# Swapping residues in a minibinder against MO25-like protein At5g47540

The target was the MO25-like protein At5g47540 from Mesangiospermae, possibly a single domain of it.

Target sequence: IRLLVWFQFFTEYNSKLLESSNYITRRQAVKLLADMLLDRSNSAVMTRYVSSRDNLRILMNLLRESSKSIQIEAFHVFKLFAANHNKPPDIVSILIANRSKLLRLFADFKTDKEDEQFEADKAQVIKEIAALEPKDIK

Starting binder: SKEEEANKAFIKAGIALISQLALLIENGANNEEDVAKAEKAIADAKAIIPSLDKAQRSFLRGQIKRLEEIIEEGRQ

Structure prediction before any mutation:
């Protein structure tokens, strides 16, 4: 029941905030989302979040925005999808179908500052996405 | 049920607080109409907090604090 209310919350969050036509709204929403999901006290919410194909599609769209601020925060959320060891079949299918686009996007993805942790995270995500196989669809 | 109504109220209040925060960040907290709408969102959220569970309360209180801080900064 608690997880269901958070799932319903994110349905509204996606449509009203992450997909808002207002840039400031999207920027604040993706930043807050990253903060919430990376907080270890929210691990159950995070596990449910990364099992949703709708959430994944929203994050992949945010990764394609021209704003570096949005791209960086969207990446911090996206890496949770990539790191999930128990990816549902529809998540694996979406990632494989978009693999070449994602790898090209990450190859071009830079920050304005040197950031060893960001580059390490990016390398790991690239490795995870590149290693996905059709047999991983259970 | 009372739990279902509390969950609906939680979702509505949470979305409203974040929407008002984004608006004040965009426009600044120096427009009386914008500040009044933000203060209404805060009041509405506070009113339903007693009906919510611990995680829901913590989330709304966090967003209320962020919004109150930007309103206060705009008054200085």
């Amino acid at each position: 029941i608690r997880l269901l209310v958070w799932f319903q919350f994110f349905t509204e969050y996606n449509s009203k905030l992450l997909e808002s036509s207002n840039y400031i709204t999207r920027r604040q929403a993706v930043k807050l989302l990253a903060d919430m999901l990376l907080d270890r006290s929210n691990s159950a919410v995070m596990t449910r979040y990364v099992s949703s194909r709708d959430n994944l599609r929203i994050l992949m769209n945010l990764l394609r925005e021209s704003s570096k601020s949005i791209q960086i925060e969207a990446f911090h959320v996206f890496k949770l999808f990539a790191a999930n060891h128990n990816k549902p079949p529809d998540i694996v299918s979406i990632l494989i179908a978009n693999r070449s686009k994602l790898l090209r996007l990450f190859a071009d993805f830079k920050t304005d500052k040197e950031d060893e942790q960001f580059e390490a995270d990016k390398a790991q995500v690239i490795k995870e996405i590149a290693a996905l196989e059709p047999k991983d669809i259970k | 049920s009372k739990e279902e109504e509390a969950n609906k109220a939680f979702i509505k209040a949470g979305i409203a607080l974040i929407s008002q925060l984004a608006l004040l960040i965009e426009n600044g907290a120096n427009n009386e109409e914008d500040v009044a709408k933000a203060e209404k969102a805060i009041a509405d959220a506070k009113a339903i907090i007693p009906s919510l569970d611990k995680a829901q309360r913590s989330f709304l209180r966090g967003q209320i604090k962020r919004l109150e801080e930007i309103i206060e900064e705009g008054r200085q």

Every structure and binding effect here is a computer prediction, presumably a reasonable guess but never a measurement.

## Round 1: F10I

The binder's F10, in helix 1, rested against the target's W6 and F9. Honestly, the F10I mutant looked like a step backward in the prediction. It could not be placed reliably on the target. Isoleucine is hydrophobic too, but probably lacked the broad, flat face that suited these aromatic neighbors.

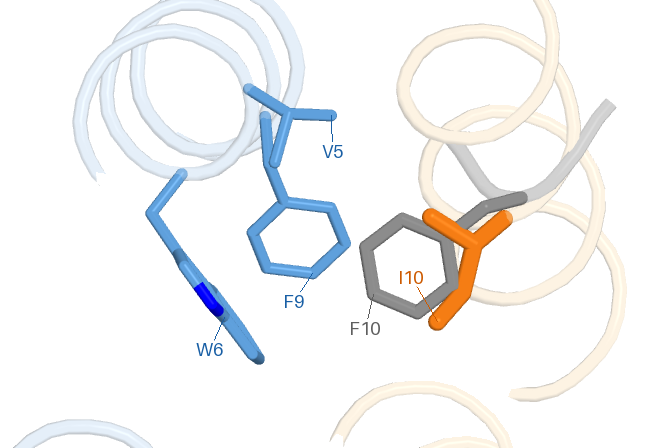
F10I laid onto the earlier pose, with the old side chain in gray, the new one in orange and the target's V5, W6 and F9 in blue. The close-ups each come from a single predicted structure, whose polar contacts are dashed; the text follows the consensus of the predictions, so the two can differ.

## Round 2: F10L

The same binder phenylalanine, beside the target's W6 and F9, was next swapped for leucine. F10L was predicted to weaken binding, and again no trustworthy binding mode emerged. With both aliphatic shapes falling short, the ring itself seemed to matter. The starting design remained the current lead.

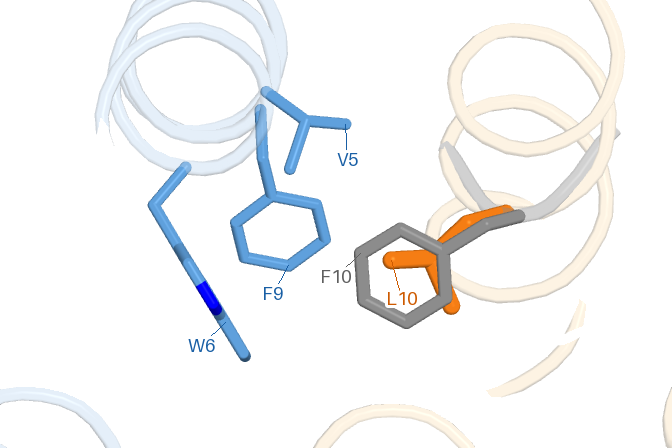
F10L laid onto the earlier pose, beside the target's V5, W6 and F9.

## Round 3: S19V

The binder's S19, in helix 1, only grazed the target's L17. Relative to the current lead, S19V was expected to bind worse. Its position on the target was uncertain, leaving no contacts to interpret. Valine branches close to the backbone and may have been awkward in this space.

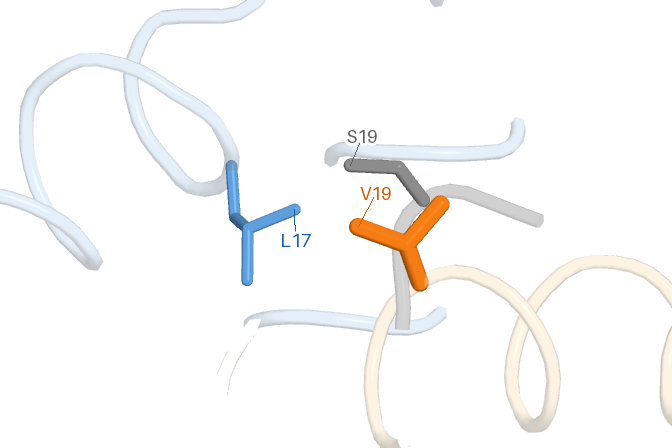
S19V near the target's L17.

## Round 4: D44E

The binder's D44, in helix 2, had no consistent contact with the target. My read of the prediction for D44E was a large gain in affinity, and it became the current lead.

E44 also made no lasting contact, but the binder's pose shifted. Binder F10 gained target V5, and binder I18 traded target L32 for F9 and E12. Binder I11 lost target E12, and binder A22 lost target I24. Glutamate favors helices more than aspartate and may have steadied the fold, although the contacts did not explain how this swap helped.

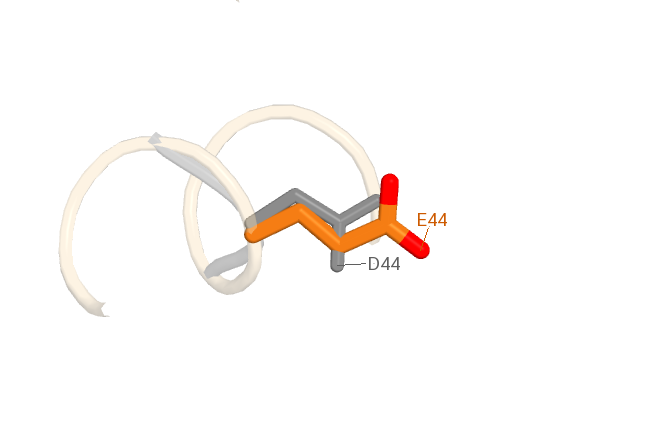
D44E with the old binder laid onto the new pose and no target residue close enough to draw.

## Round 5: K8F + E26H

Both swaps fell in helix 1, where the binder's K8 had no regular partner and its E26 lay against the target's N22. Per the model, K8F + E26H greatly impaired recognition of the target. No dependable pose was found. An exposed phenylalanine or a poorly fitting histidine could have been responsible, and the pair was dropped.

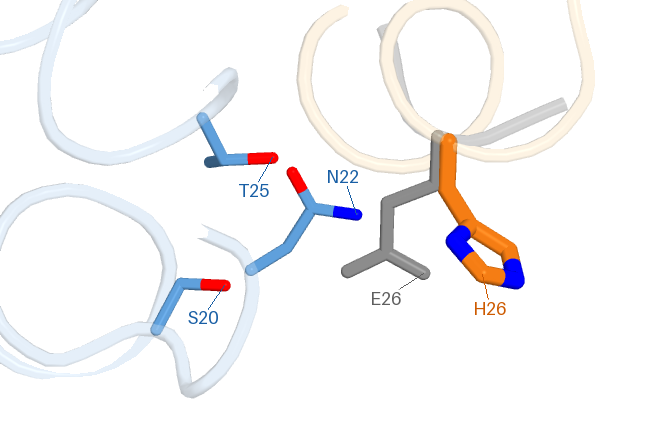
E26H laid onto the earlier pose, near the target's S20, N22 and T25.

## Round 6: I11L

The binder's I11, in helix 1, met the target's V5, Q8 and F9. The I11L mutant looked like an improvement in the prediction and joined D44E in the current lead. Leucine touched the same residues, so the contacts offered no explanation. Removing isoleucine's branch next to the backbone may have eased the local fit.

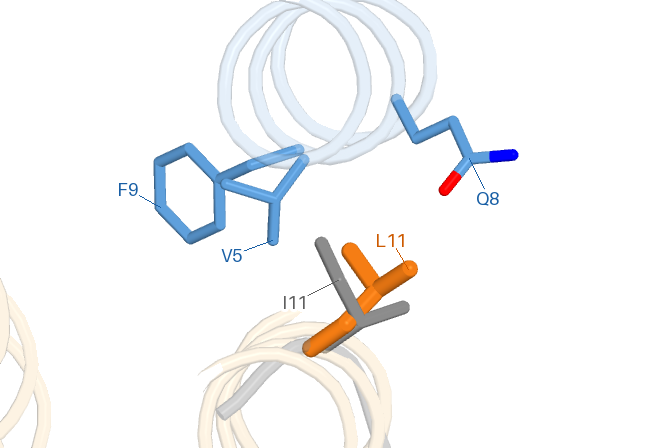
I11L beside the target's V5, Q8 and F9.

## Round 7: E26H + A55N

The binder's E26 still lay against the target's N22, while its A55, in helix 3, brushed the target's W6, N42 and V45. E26H + A55N was predicted to weaken binding sharply.

H26 touched target I24 instead, N55 skimmed target W6 and A44, and binder K54 lost target S41. Histidine had now appeared in both unfavorable pairs, which made it a suspect. It was never tested alone, however, and asparagine might equally have crowded position 55.

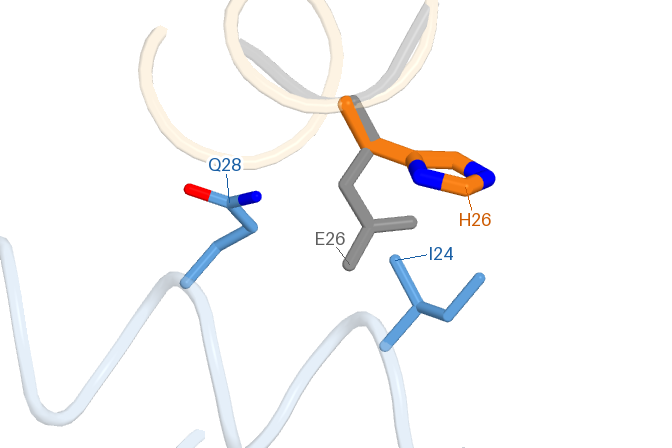
E26H near the target's I24 and Q28, with the old binder laid onto the new pose.

## Round 8: N7D + G62Y

The binder's N7, in helix 1, touched the target's V5, and its G62, in helix 3, only just reached the target's L32 and M36. Relative to the current lead, N7D + G62Y was expected to bind better, so both swaps were carried forward.

D7 kept target V5 and formed a salt bridge with target R2. Y62 spread across the target's L32, D35, M36 and D39, hydrogen-bonding to D39. Elsewhere, binder D53 also paired with target R2, binder R66 gained target L32, and binder L11 lost target V5. Both swaps made chemical sense: an acid met a base, and a ring with a polar tip covered a partly hydrophobic, partly acidic surface. Neither could claim the gain alone.

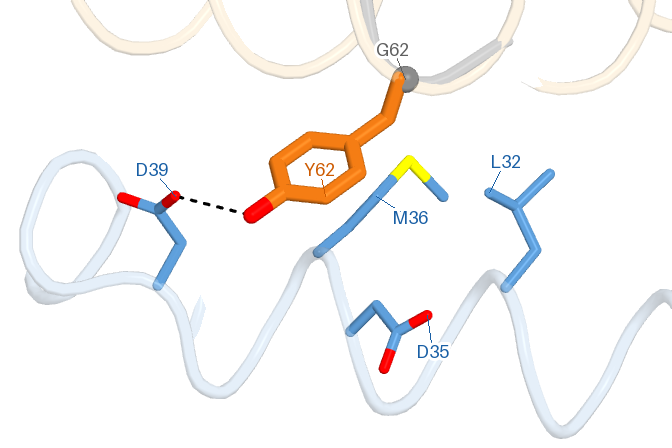
G62Y with the target's L32, D35, M36 and D39.

## Round 9: L11M + I18L

In helix 1, the binder's L11 touched the target's Q8 and F9, and its I18 nestled among the target's F9, E12, Y13, K16 and L17. My read of the prediction for L11M + I18L was no real difference in affinity, so the current lead stood.

M11 added target V5, L18 gave up target K16 and L17, and binder R66 lost target L32. These similar hydrophobic side chains may have been interchangeable, or their effects may have canceled.

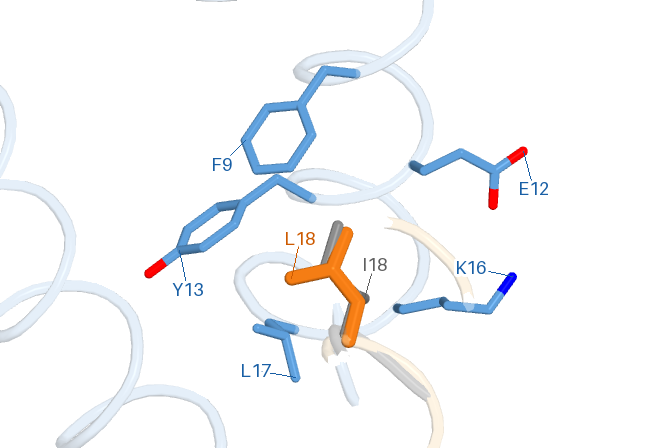
I18L among the target's F9, E12, Y13, K16 and L17.

## Round 10: I70L

The binder's I70, in helix 3, made only glancing contact with the target's Q28. Per the model, I70L left recognition about the same, and it was not kept. Leucine's contact with Q28 was just as faint, suggesting that this position was too peripheral for branching to matter.

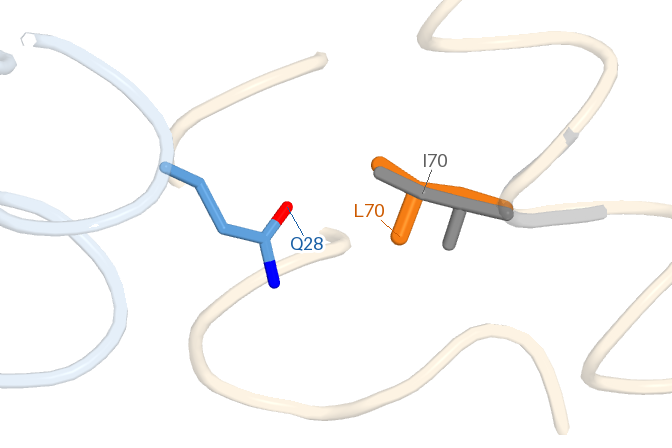
I70L near the target's Q28.

## Round 11: I15Y

The binder's I15, in helix 1, leaned on the target's E12. Honestly, the I15Y mutant looked like a wash in the prediction, and isoleucine stayed. Tyrosine still met E12, while binder L11 picked up target V5 and binder A55 picked up target W6. The ring apparently fitted but found no new partner of its own.

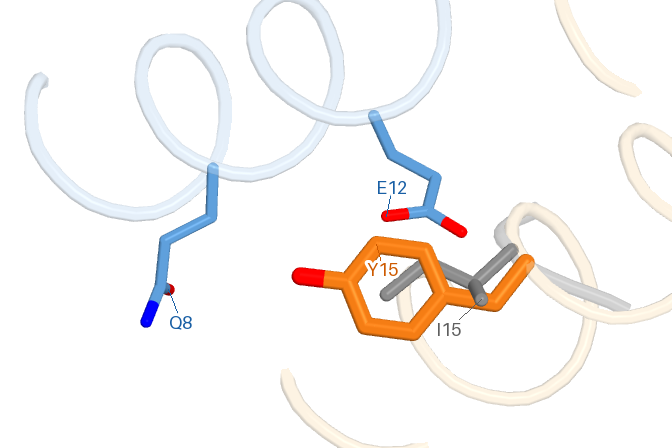
I15Y beside the target's Q8 and E12.

## Round 12: E26D

In the current lead, the binder's E26 lightly touched the target's N22 and T25. E26D was predicted to have essentially no effect on binding and was left out. The shorter acid did hydrogen-bond to both residues. At an exposed edge, such bonds may merely have replaced bonds to water.

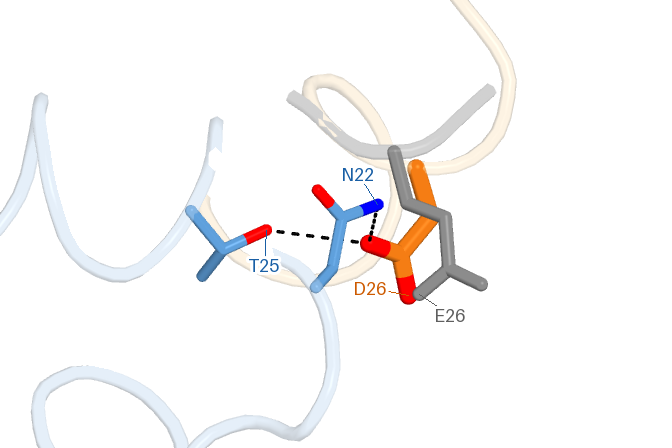
E26D with the target's N22 and T25.

## Round 13: A55R

The binder's A55, in helix 3, sat just within reach of the target's W6, S41, N42 and V45. Relative to the current lead, A55R was expected to bind far worse. The variant had no credible placement on the target. Alanine's light contacts probably concealed a tight space that could not take a long, charged side chain. Crowding would also fit the earlier pair containing A55N.

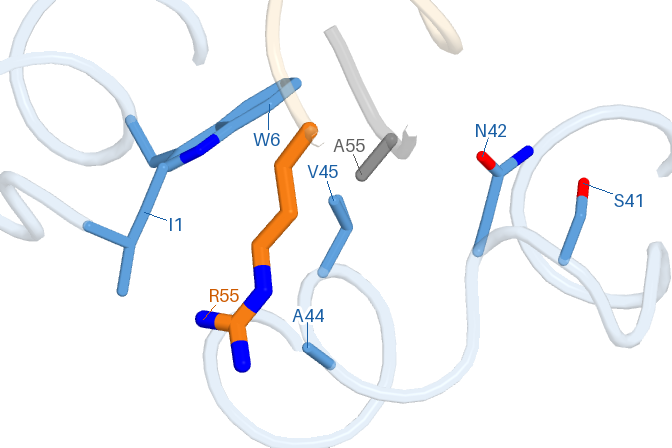
A55R amid the target's I1, W6, S41, N42, A44 and V45.

## Round 14: L11G

The binder's L11 lay against the target's Q8 and F9. My read of the prediction for L11G was no real change in affinity, and leucine was retained.

Glycine only skimmed target V5. Binder K8 gained target I1 and binder Q56 gained target W6, while binder D7 lost target V5. The new contacts may have compensated, but bulk at position 11 appeared dispensable in this background. The earlier gain from I11L may therefore have owed more to removing isoleucine than to adding leucine.

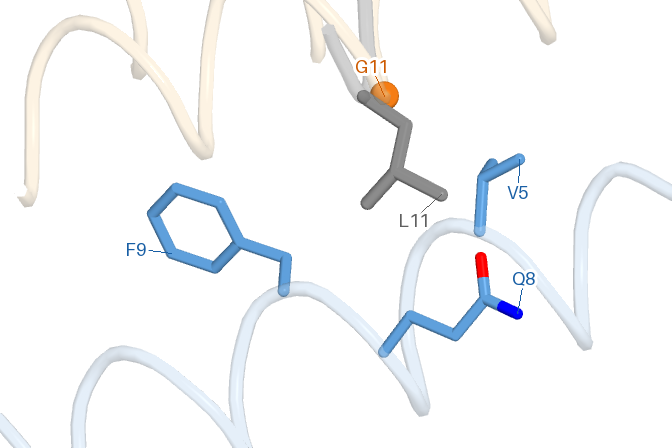
L11G beside the target's V5, Q8 and F9.

## Round 15: D7N + I18A

The binder's D7 paired with the target's R2 and touched its V5, while the binder's I18 contacted the target's F9, E12, Y13, K16 and L17. Per the model, D7N + I18A severely impaired recognition.

N7 kept V5 but lost the salt bridge, and A18 retained only Y13. Nearby, binder I15 gained target F9 and Y13, binder L21 moved from target L17 to L32, and binder I25 lost target I24 and T25. The missing charge, the missing hydrophobic bulk or both could have caused the drop.

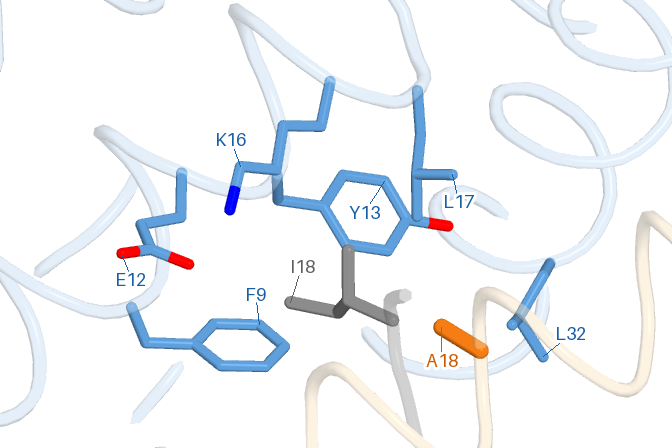
I18A with the target's F9, E12, Y13, K16, L17 and L32.

## Round 16: R66N

The binder's R66, in helix 3, hydrogen-bonded to the target's Q28 and rested on its L32. The R66N mutant looked like a tie in the prediction, so arginine stayed. N66 kept L32 but lost the hydrogen bond, and binder Y62 slipped off target L32. The bond to Q28 seemed to contribute little.

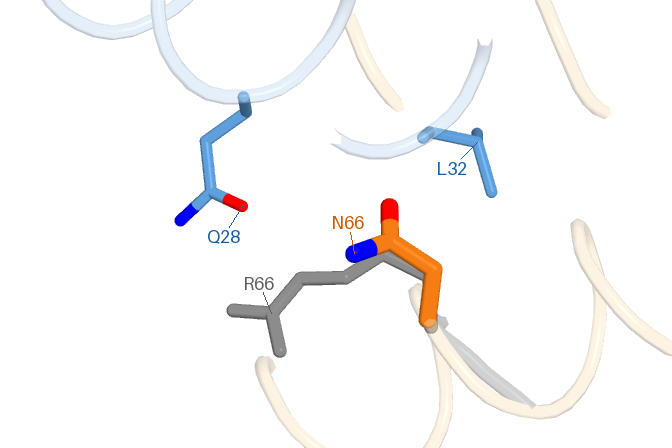
R66N near the target's Q28 and L32.

## Round 17: A22K

The binder's A22, in helix 1, grazed the target's K16, L17 and T25. A22K was predicted to leave binding about unchanged and was not adopted.

K22 lay along target K16 and hydrogen-bonded to its backbone. Binder E26 also settled against target N22 and hydrogen-bonded to target S20 and T25. As with E26D, extra polar contacts here brought no clear benefit, perhaps because water competed for them.

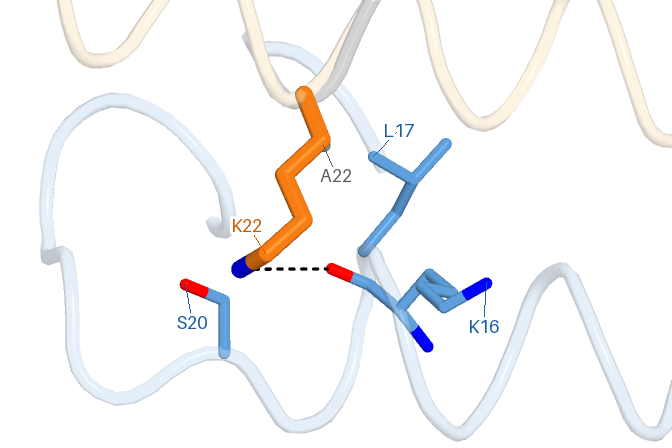
A22K beside the target's K16, L17 and S20.

## What this target wants from a binder

The best design came from round 8 and carried N7D + I11L + D44E + G62Y. It was predicted to bind far better than the starting design, with a confidently modelled interface.

Final binder: SKEEEADKAFLKAGIALISQLALLIENGANNEEDVAKAEKAIAEAKAIIPSLDKAQRSFLRYQIKRLEEIIEEGRQ

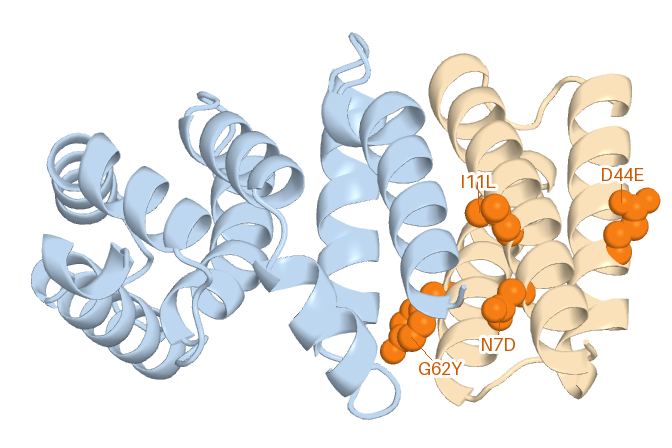
The whole final complex, with the target in pale blue, the binder in pale orange and the side chains that differ from the start as orange spheres.

The predictions favored a hydrophobic core supplied by binder helices 1 and 3. Binder position 10 preferred phenylalanine to isoleucine or leucine against the target's V5, W6 and F9. Binder position 18 appeared to suit a sizable aliphatic side chain near the target's F9, Y13 and L17, although it was only changed in pairs. Binder F59 contacted the target's W6, F9, F10, M36, N42 and V45, and binder L21 and I25 extended the interface to the target's L17, I24, T25 and Q28. Those three binder positions went untested.

Around that core, the predictions favored the combination of an acid at binder position 7, facing target R2, and tyrosine at 62, reaching from target L32 to D39. They also preferred leucine to isoleucine at binder position 11 and, strongly, glutamate to aspartate at 44, away from the interface. Binder positions 15, 22, 66 and 70 tolerated the swaps tried, and extra hydrogen bonds from 22 or 26 earned no clear gain.

The predictions argued against removing the binder's ring at 10, placing valine at 19, putting arginine in place of the small alanine at 55, or losing the charge at 7 together with the bulk at 18. Histidine at 26 also deserved caution, though it was only ever seen alongside another swap.